The starting design is a minibinder whose two helices lie against a largely helical surface of an ArsR family transcriptional regulator from Mycobacteriales.

Target sequence: MSGREELLDLADRWAGLFKLLGDPTRLRLLAVMHHRAPGTATVTDLAEATGVRVATASAALRAMEAAGVVSGERVGREVRYTLDNSRIHDVLHHVGFSHDSYSHESLD

Starting design: MTEEERQLLLDAARDLYDALRNFIEVGRELGGITDEQEAEIRRRARPFRELADRLVALADANA

The predicted pose of the binder on its target:
Amino acid sequence: MSGREELLDLADRWAGLFKLLGDPTRLRLLAVMHHRAPGTATVTDLAEATGVRVATASAALRAMEAAGVVSGERVGREVRYTLDNSRIHDVLHHVGFSHDSYSHESLD
Amino acid sequence: MTEEERQLLLDAARDLYDALRNFIEVGRELGGITDEQEAEIRRRARPFRELADRLVALADANA
């Protein structure tokens, strides 16, 4: 496989992920979920933490759930969302979105 | 290289550059990051910046 073909393949594989991460609303929601314990954040919690309207947060979370990026789980009367995509998680961790933007050297 | 392939490279590079800018913006908004923390995000994102540069270079070489 030529270097040209390899770069085209990389472009194709990364384009979707970075298009998603380039959306300010989605990145804000993912960053908050990345800082929180899995399965602890409701739509209202995420909207408040990111400063977006609940309807906007809900629509973005549903779209990301359909794309396999987050998962919602019903716990009692609430739906709680978890970042459930290892590639997205690893990118956020790698660039330093771990716990108050502090990152450990584990990403070497 | 076809025009469609060239455009794929340019679109992917644009998405990468947009995401890198978004990392800084969101860090400022959610965490109130310092200039030092911003520099760290830029440093850690450098491999993605370099990938975007390579995609543009390949697209330009085949224009």

Binder helix 1 runs from target R4, past F18 and L21, to R28, with a salt bridge at each end. Helix 2 returns from target H94 toward L7. All structures and binding outcomes here are computed predictions, not experimental results.

Each mutant is made from and compared with the template, the best design so far. Residues belong to the binder unless introduced as the target's.

## Mutant 1

Problem: Does the binder bind the target better with L16I?

Solution: Yes, it is predicted to bind far better. Both side chains rest against target F18 from helix 1. Isoleucine branches closer to the backbone and may fit the ring more snugly, though the contacts alone do not explain the gain. L16I enters the template.

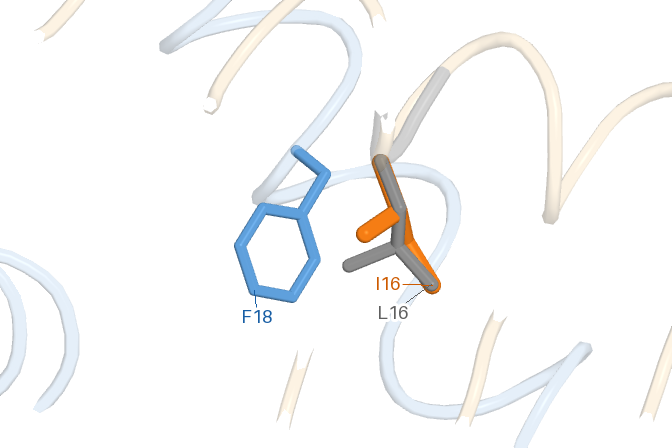
L16I beside target F18, with the old side chain gray, the new one orange and the target blue. These views use one predicted model apiece and draw its polar contacts as dashes; only those that persist from model to model count as bonds in the text.

## Mutant 2

Problem: Does M1R+I41L bind better or worse than the template?

Solution: Far worse; predicted binding drops. At the N-terminus, R1 keeps methionine's contact with target R4 but brings positive charges together, a plausible penalty. In helix 2, I41 grazes target V95 and F97, while L41 grazes only the valine. Neither change is tested alone, and the template stays.

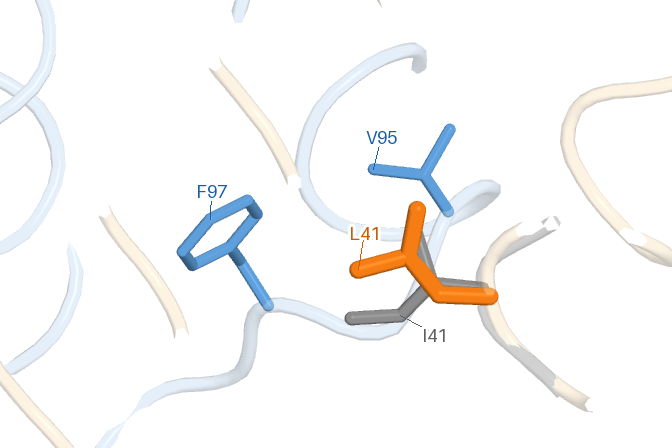
I41L beside target V95 and F97.

## Mutant 3

Problem: What is the binding outcome of A12T+D18A?

Solution: A predicted improvement. In helix 1, position 12 still meets target A11, and position 18 still brushes target G22. M1 gains contact with target L8, and binder L8 with target A11. Threonine may fill space better, or alanine may steady the helix; their effects cannot be separated. Both enter the template.

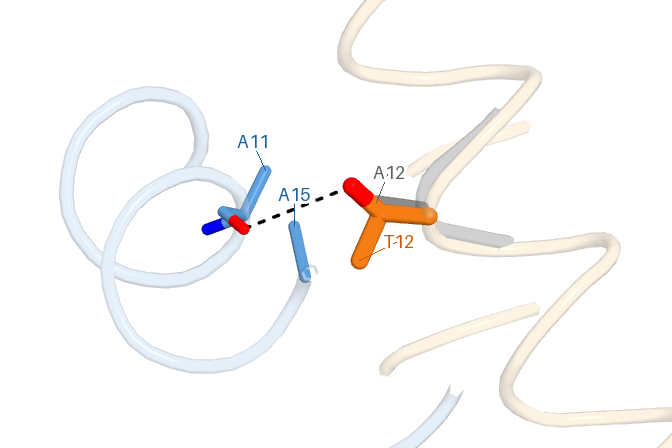
A12T beside target A11 and A15.

## Mutant 4

Problem: Does F48L tend to improve or spoil binding?

Solution: It is predicted to spoil it badly. From helix 2, F48 touches target W14, F18 and V91, of which leucine reaches only the phenylalanine. A19 also loses target F18, and L55 loses target A11. This hydrophobic patch seems to need a broad ring. The template keeps F48.

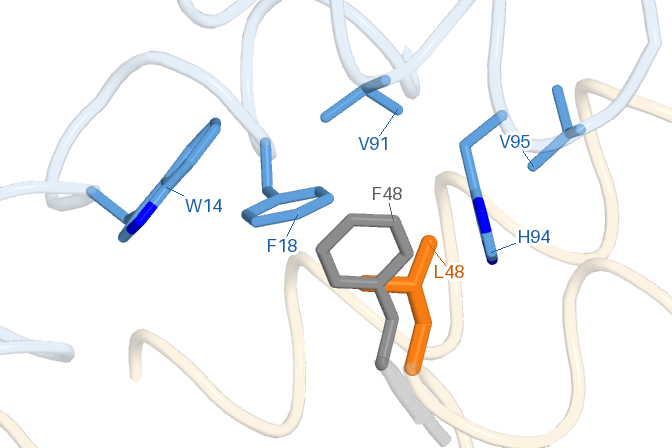
F48L among target W14, F18 and V91.

## Mutant 5

Problem: Does R54I+L55F make this a weaker binder?

Solution: Not weaker, just about equivalent in the prediction. Both helix 2 positions stay against target L7, and F55 keeps target A11 while adding L10. However, L51 loses target L10, so the ring may only redistribute packing. The template stays.

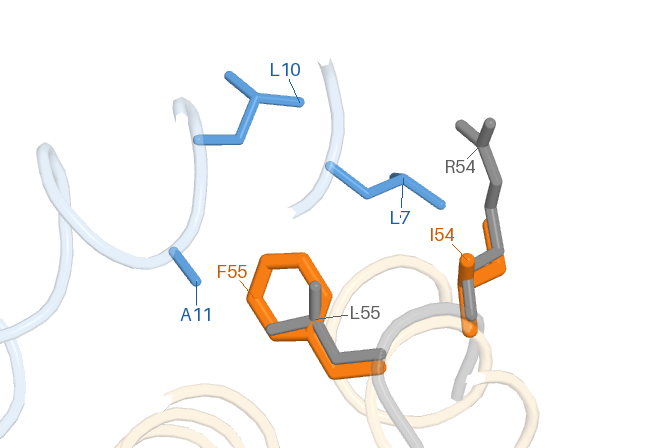
R54I+L55F beside target L7, L10 and A11.

## Mutant 6

Problem: How does L8A+F48Y affect complex formation?

Solution: It is predicted to leave it essentially unaffected. Shortening L8 in helix 1 gives up target A11 and D12. Y48 retains target W14, F18 and V91 and adds H94 and V95. A loss and a gain may cancel, or both changes may be neutral. Neither is kept.

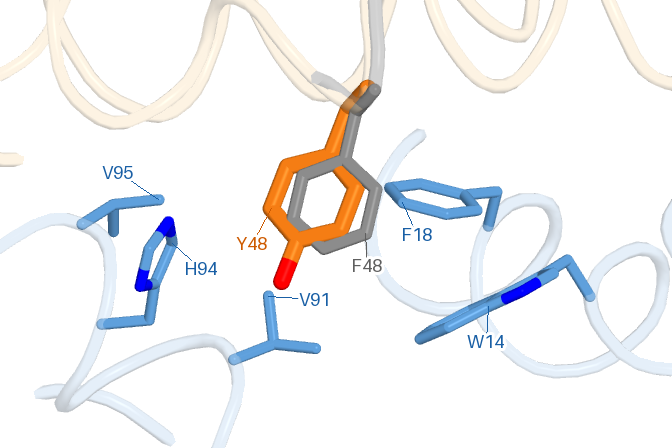
F48Y among target W14, F18, V91, H94 and V95.

## Mutant 7

Problem: Does the binder bind better with A19V+V26T?

Solution: No, it is predicted to bind far worse. In helix 1, position 19 still meets target F18 and L21, and position 26 meets target L27, R28 and F97. Yet F23, F48 and L55 lose packing. V19 may wedge the surfaces apart, or threonine's hydroxyl may suit its greasy surroundings poorly. The template stays.

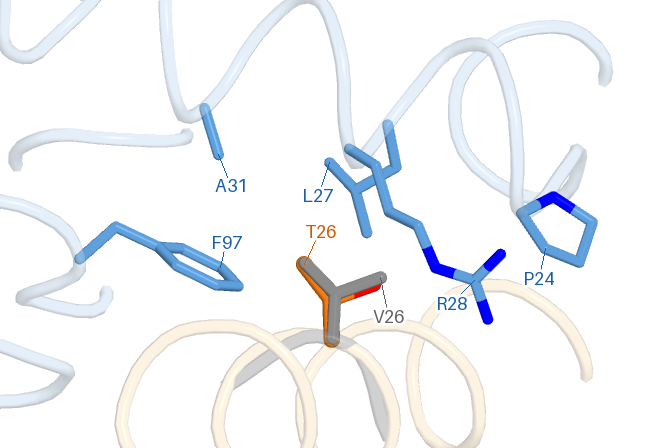
V26T beside target L27, R28 and F97.

## Mutant 8

Problem: Is I16L+L58Y a better or worse binder than the template?

Solution: Worse; modelled binding falls. Position 16 keeps target F18, and position 58, late in helix 2, keeps target R4 and L7. Nearby packing shifts, and R54 gains a salt bridge to target E6. Undoing L16I could explain the drop without any harm from tyrosine. Neither change is kept.

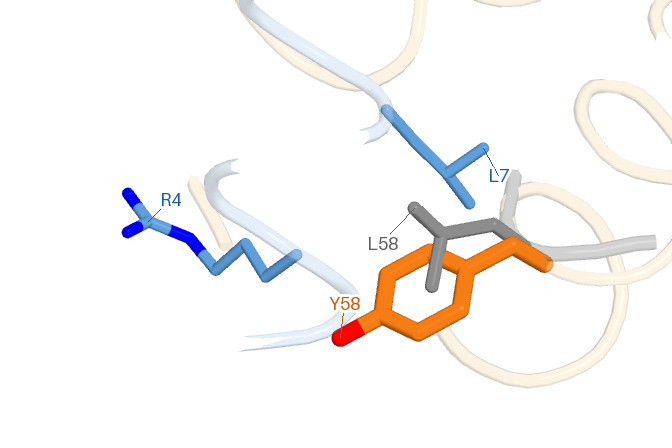
L58Y beside target R4 and L7.

## Mutant 9

Problem: What does F23Y do to binding?

Solution: A large reduction is predicted. In helix 1, F23 nestles among target L21, L27, V95 and F97. Tyrosine loses target L21 while hydrogen bonding to the target backbone at V95, G96 and F97. Those bonds apparently fail to repay the lost packing and the cost of taking a hydroxyl out of water. F23 stays.

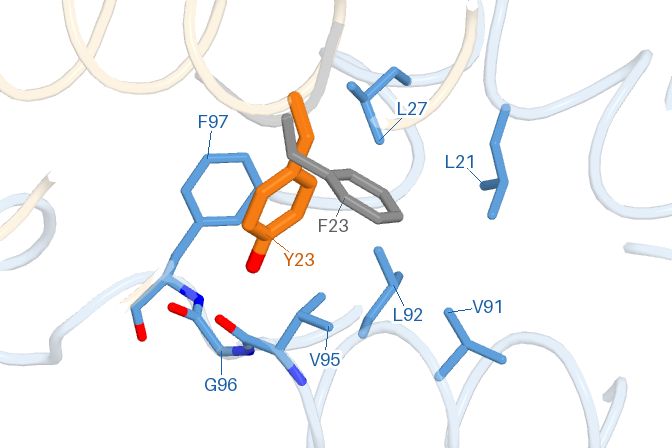
F23Y among target L21, L27, V95, G96 and F97.

## Mutant 10

Problem: Does V26H improve or spoil binding?

Solution: It is expected to spoil it. Histidine touches target L27, R28 and F97 just as valine does, so the contacts give no clear cause. A polar ring may suit this site less than an aliphatic side chain. The template stays.

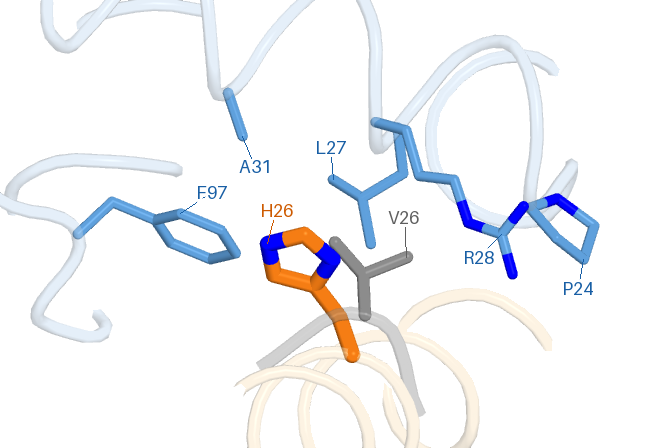
V26H beside target L27, R28 and F97.

## Mutant 11

Problem: Does R44V+F48S weaken binding?

Solution: Yes, it is predicted to be far weaker. In the template's helix 2, R44 hydrogen bonds with target H94, and F48 covers target W14, F18 and V91. The mutant cannot be placed reliably, so its contacts are unknown. Shrinking both side chains probably removes two anchors. Neither change is kept.

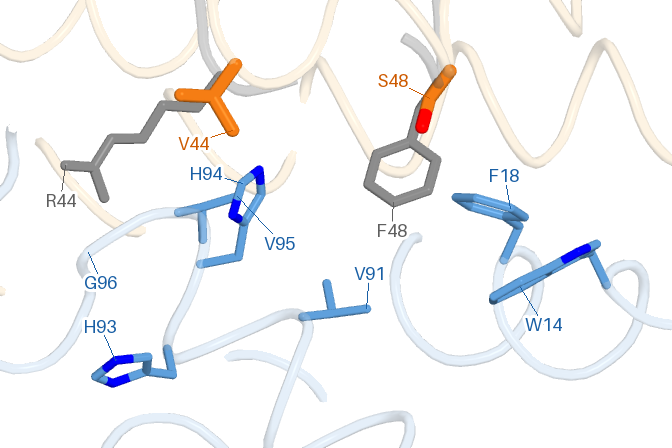
R44V+F48S with target W14, F18, V91, H94 and V95.

## Mutant 12

Problem: What is the effect of R44I on complex formation?

Solution: Complex formation is predicted to be strongly disfavoured. Isoleucine still touches target H94 but loses the hydrogen bonds to it, along with packing against target V95. Arginine's reach and polar tip seem important even with F48 present. R44 stays.

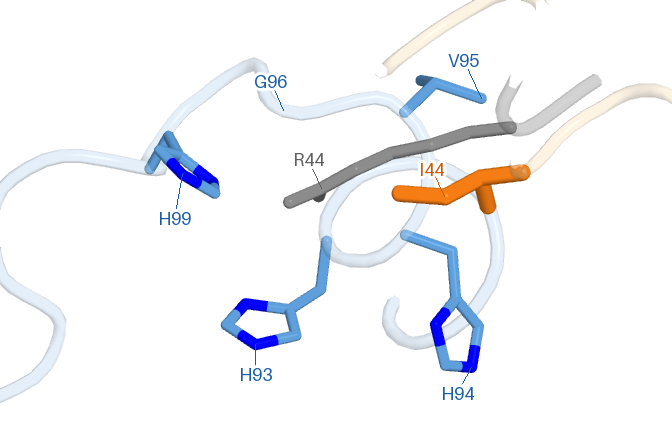
R44I beside target H94 and V95.

## Mutant 13

Problem: Does the binder bind better with R54E+N62I?

Solution: No, computed binding is worse. Position 54 remains against target L7, and position 62, at the end of helix 2, still only skims target R4. The contacts do not explain the drop, though glutamate could be repelled by nearby target E6. The template stays.

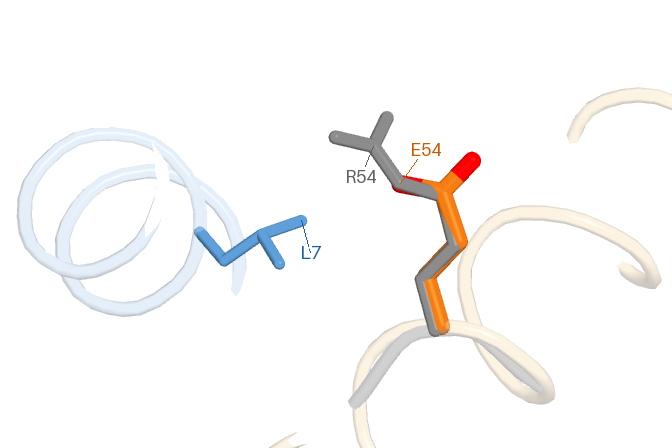
R54E beside target L7.

## Mutant 14

Problem: Does D15Q+R44Q bind better or worse than the template?

Solution: Much worse; predicted binding drops sharply. In helix 1, Q15 keeps aspartate's contacts with target F18 and K19. Q44 still touches target V95 and bonds through its own backbone to target H94, but loses arginine's packing on that histidine and the bond to its backbone. This loss fits the R44I result, although D15Q may contribute. Neither is kept.

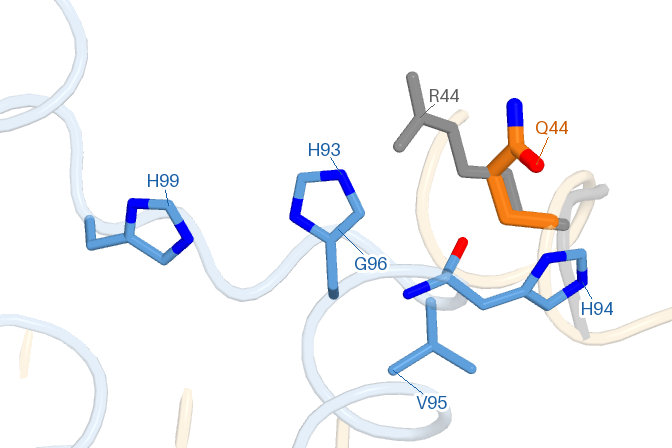
R44Q beside target H94 and V95.

## Mutant 15

Problem: What is the binding outcome of V26I+G31Q?

Solution: An improvement is predicted. I26 keeps target L27 and R28 but loses F97. At the end of helix 1, where glycine has no lasting contact, Q31 hydrogen bonds to target S98, including its backbone. These bonds or the larger aliphatic side chain at 26 could account for the gain. Both changes enter the template.

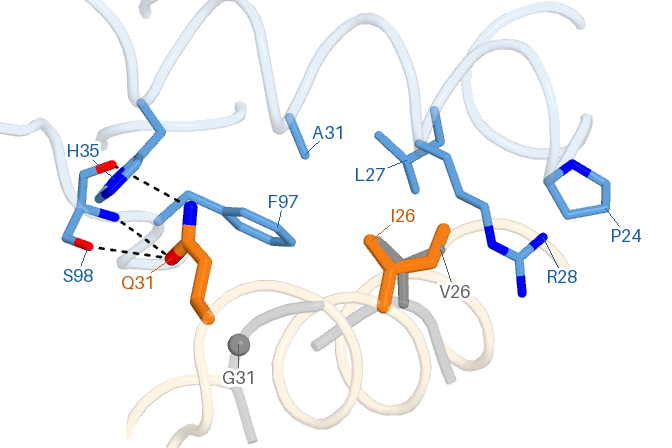
V26I+G31Q with target L27, R28, F97 and S98.

## Mutant 16

Problem: Does L9V+T12I tend to improve or spoil binding?

Solution: It is predicted to spoil it. I12 keeps target A11 and adds A15, but the shorter V9 nearly loses leucine's contact with target L8. Binder E5 and L8 also lose packing, suggesting that the start of helix 1 sits less well. The template stays.

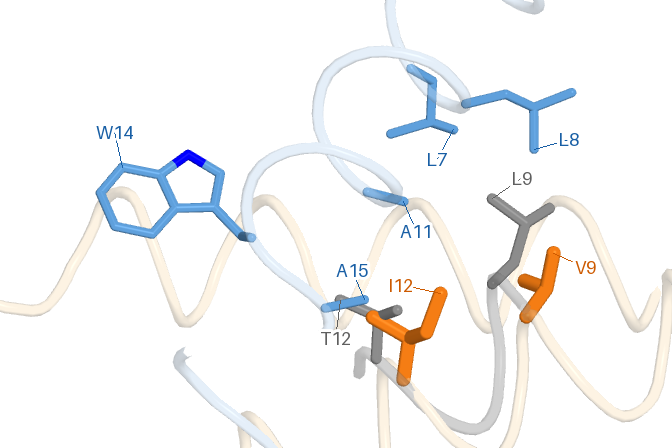
L9V+T12I beside target L8, A11 and A15.

## Mutant 17

Problem: Does I16L+L58E make this a weaker binder?

Solution: Yes, a weaker binder is predicted. Position 16 still meets target F18, and E58 touches target R4 and L7 as leucine does, without forming a salt bridge. As in mutant 8, losing I16 may be explanation enough. Neither change is kept.

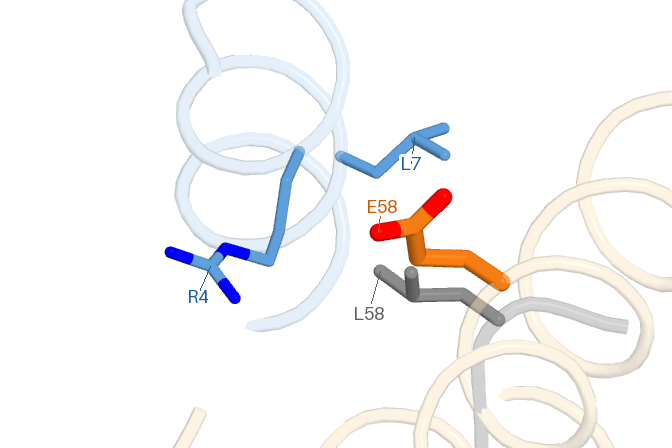
L58E beside target R4 and L7.

## What this target wants

The best design is mutant 15, which carries A12T+L16I+D18A+V26I+G31Q. Its interface is modelled confidently, and it is predicted to bind far better than the start.

Final design: MTEEERQLLLDTARDIYAALRNFIEIGRELQGITDEQEAEIRRRARPFRELADRLVALADANA

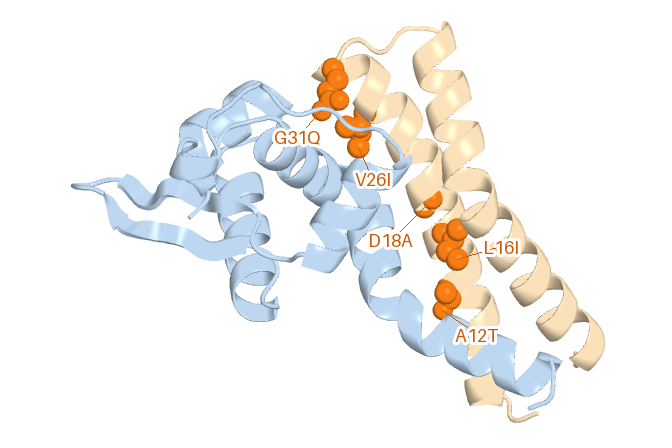
The final complex, with the target pale blue, the binder pale orange and the side chains that differ from the start as orange spheres.

The predictions favour a hydrophobic centre: I16 against target F18, F23 among target L21, L27, V95 and F97, and an aromatic ring at 48 over target W14, F18 and V91. Beside it, they favour R44 hydrogen bonding to target H94. Single changes support all four positions.

With less certainty, since the changes come in pairs, they favour T12 with A18, and an aliphatic I26 with Q31 reaching target S98. Positions 54 and 55 tolerate a hydrophobic pair.

They disfavour tyrosine at 23, histidine at 26, leucine at 16 and smaller side chains at 44 or 48. Paired changes also suggest avoiding extra bulk at 19 and positive charge beside target R4. Added hydrogen bonds alone do not ensure better predicted binding, especially when central packing is lost.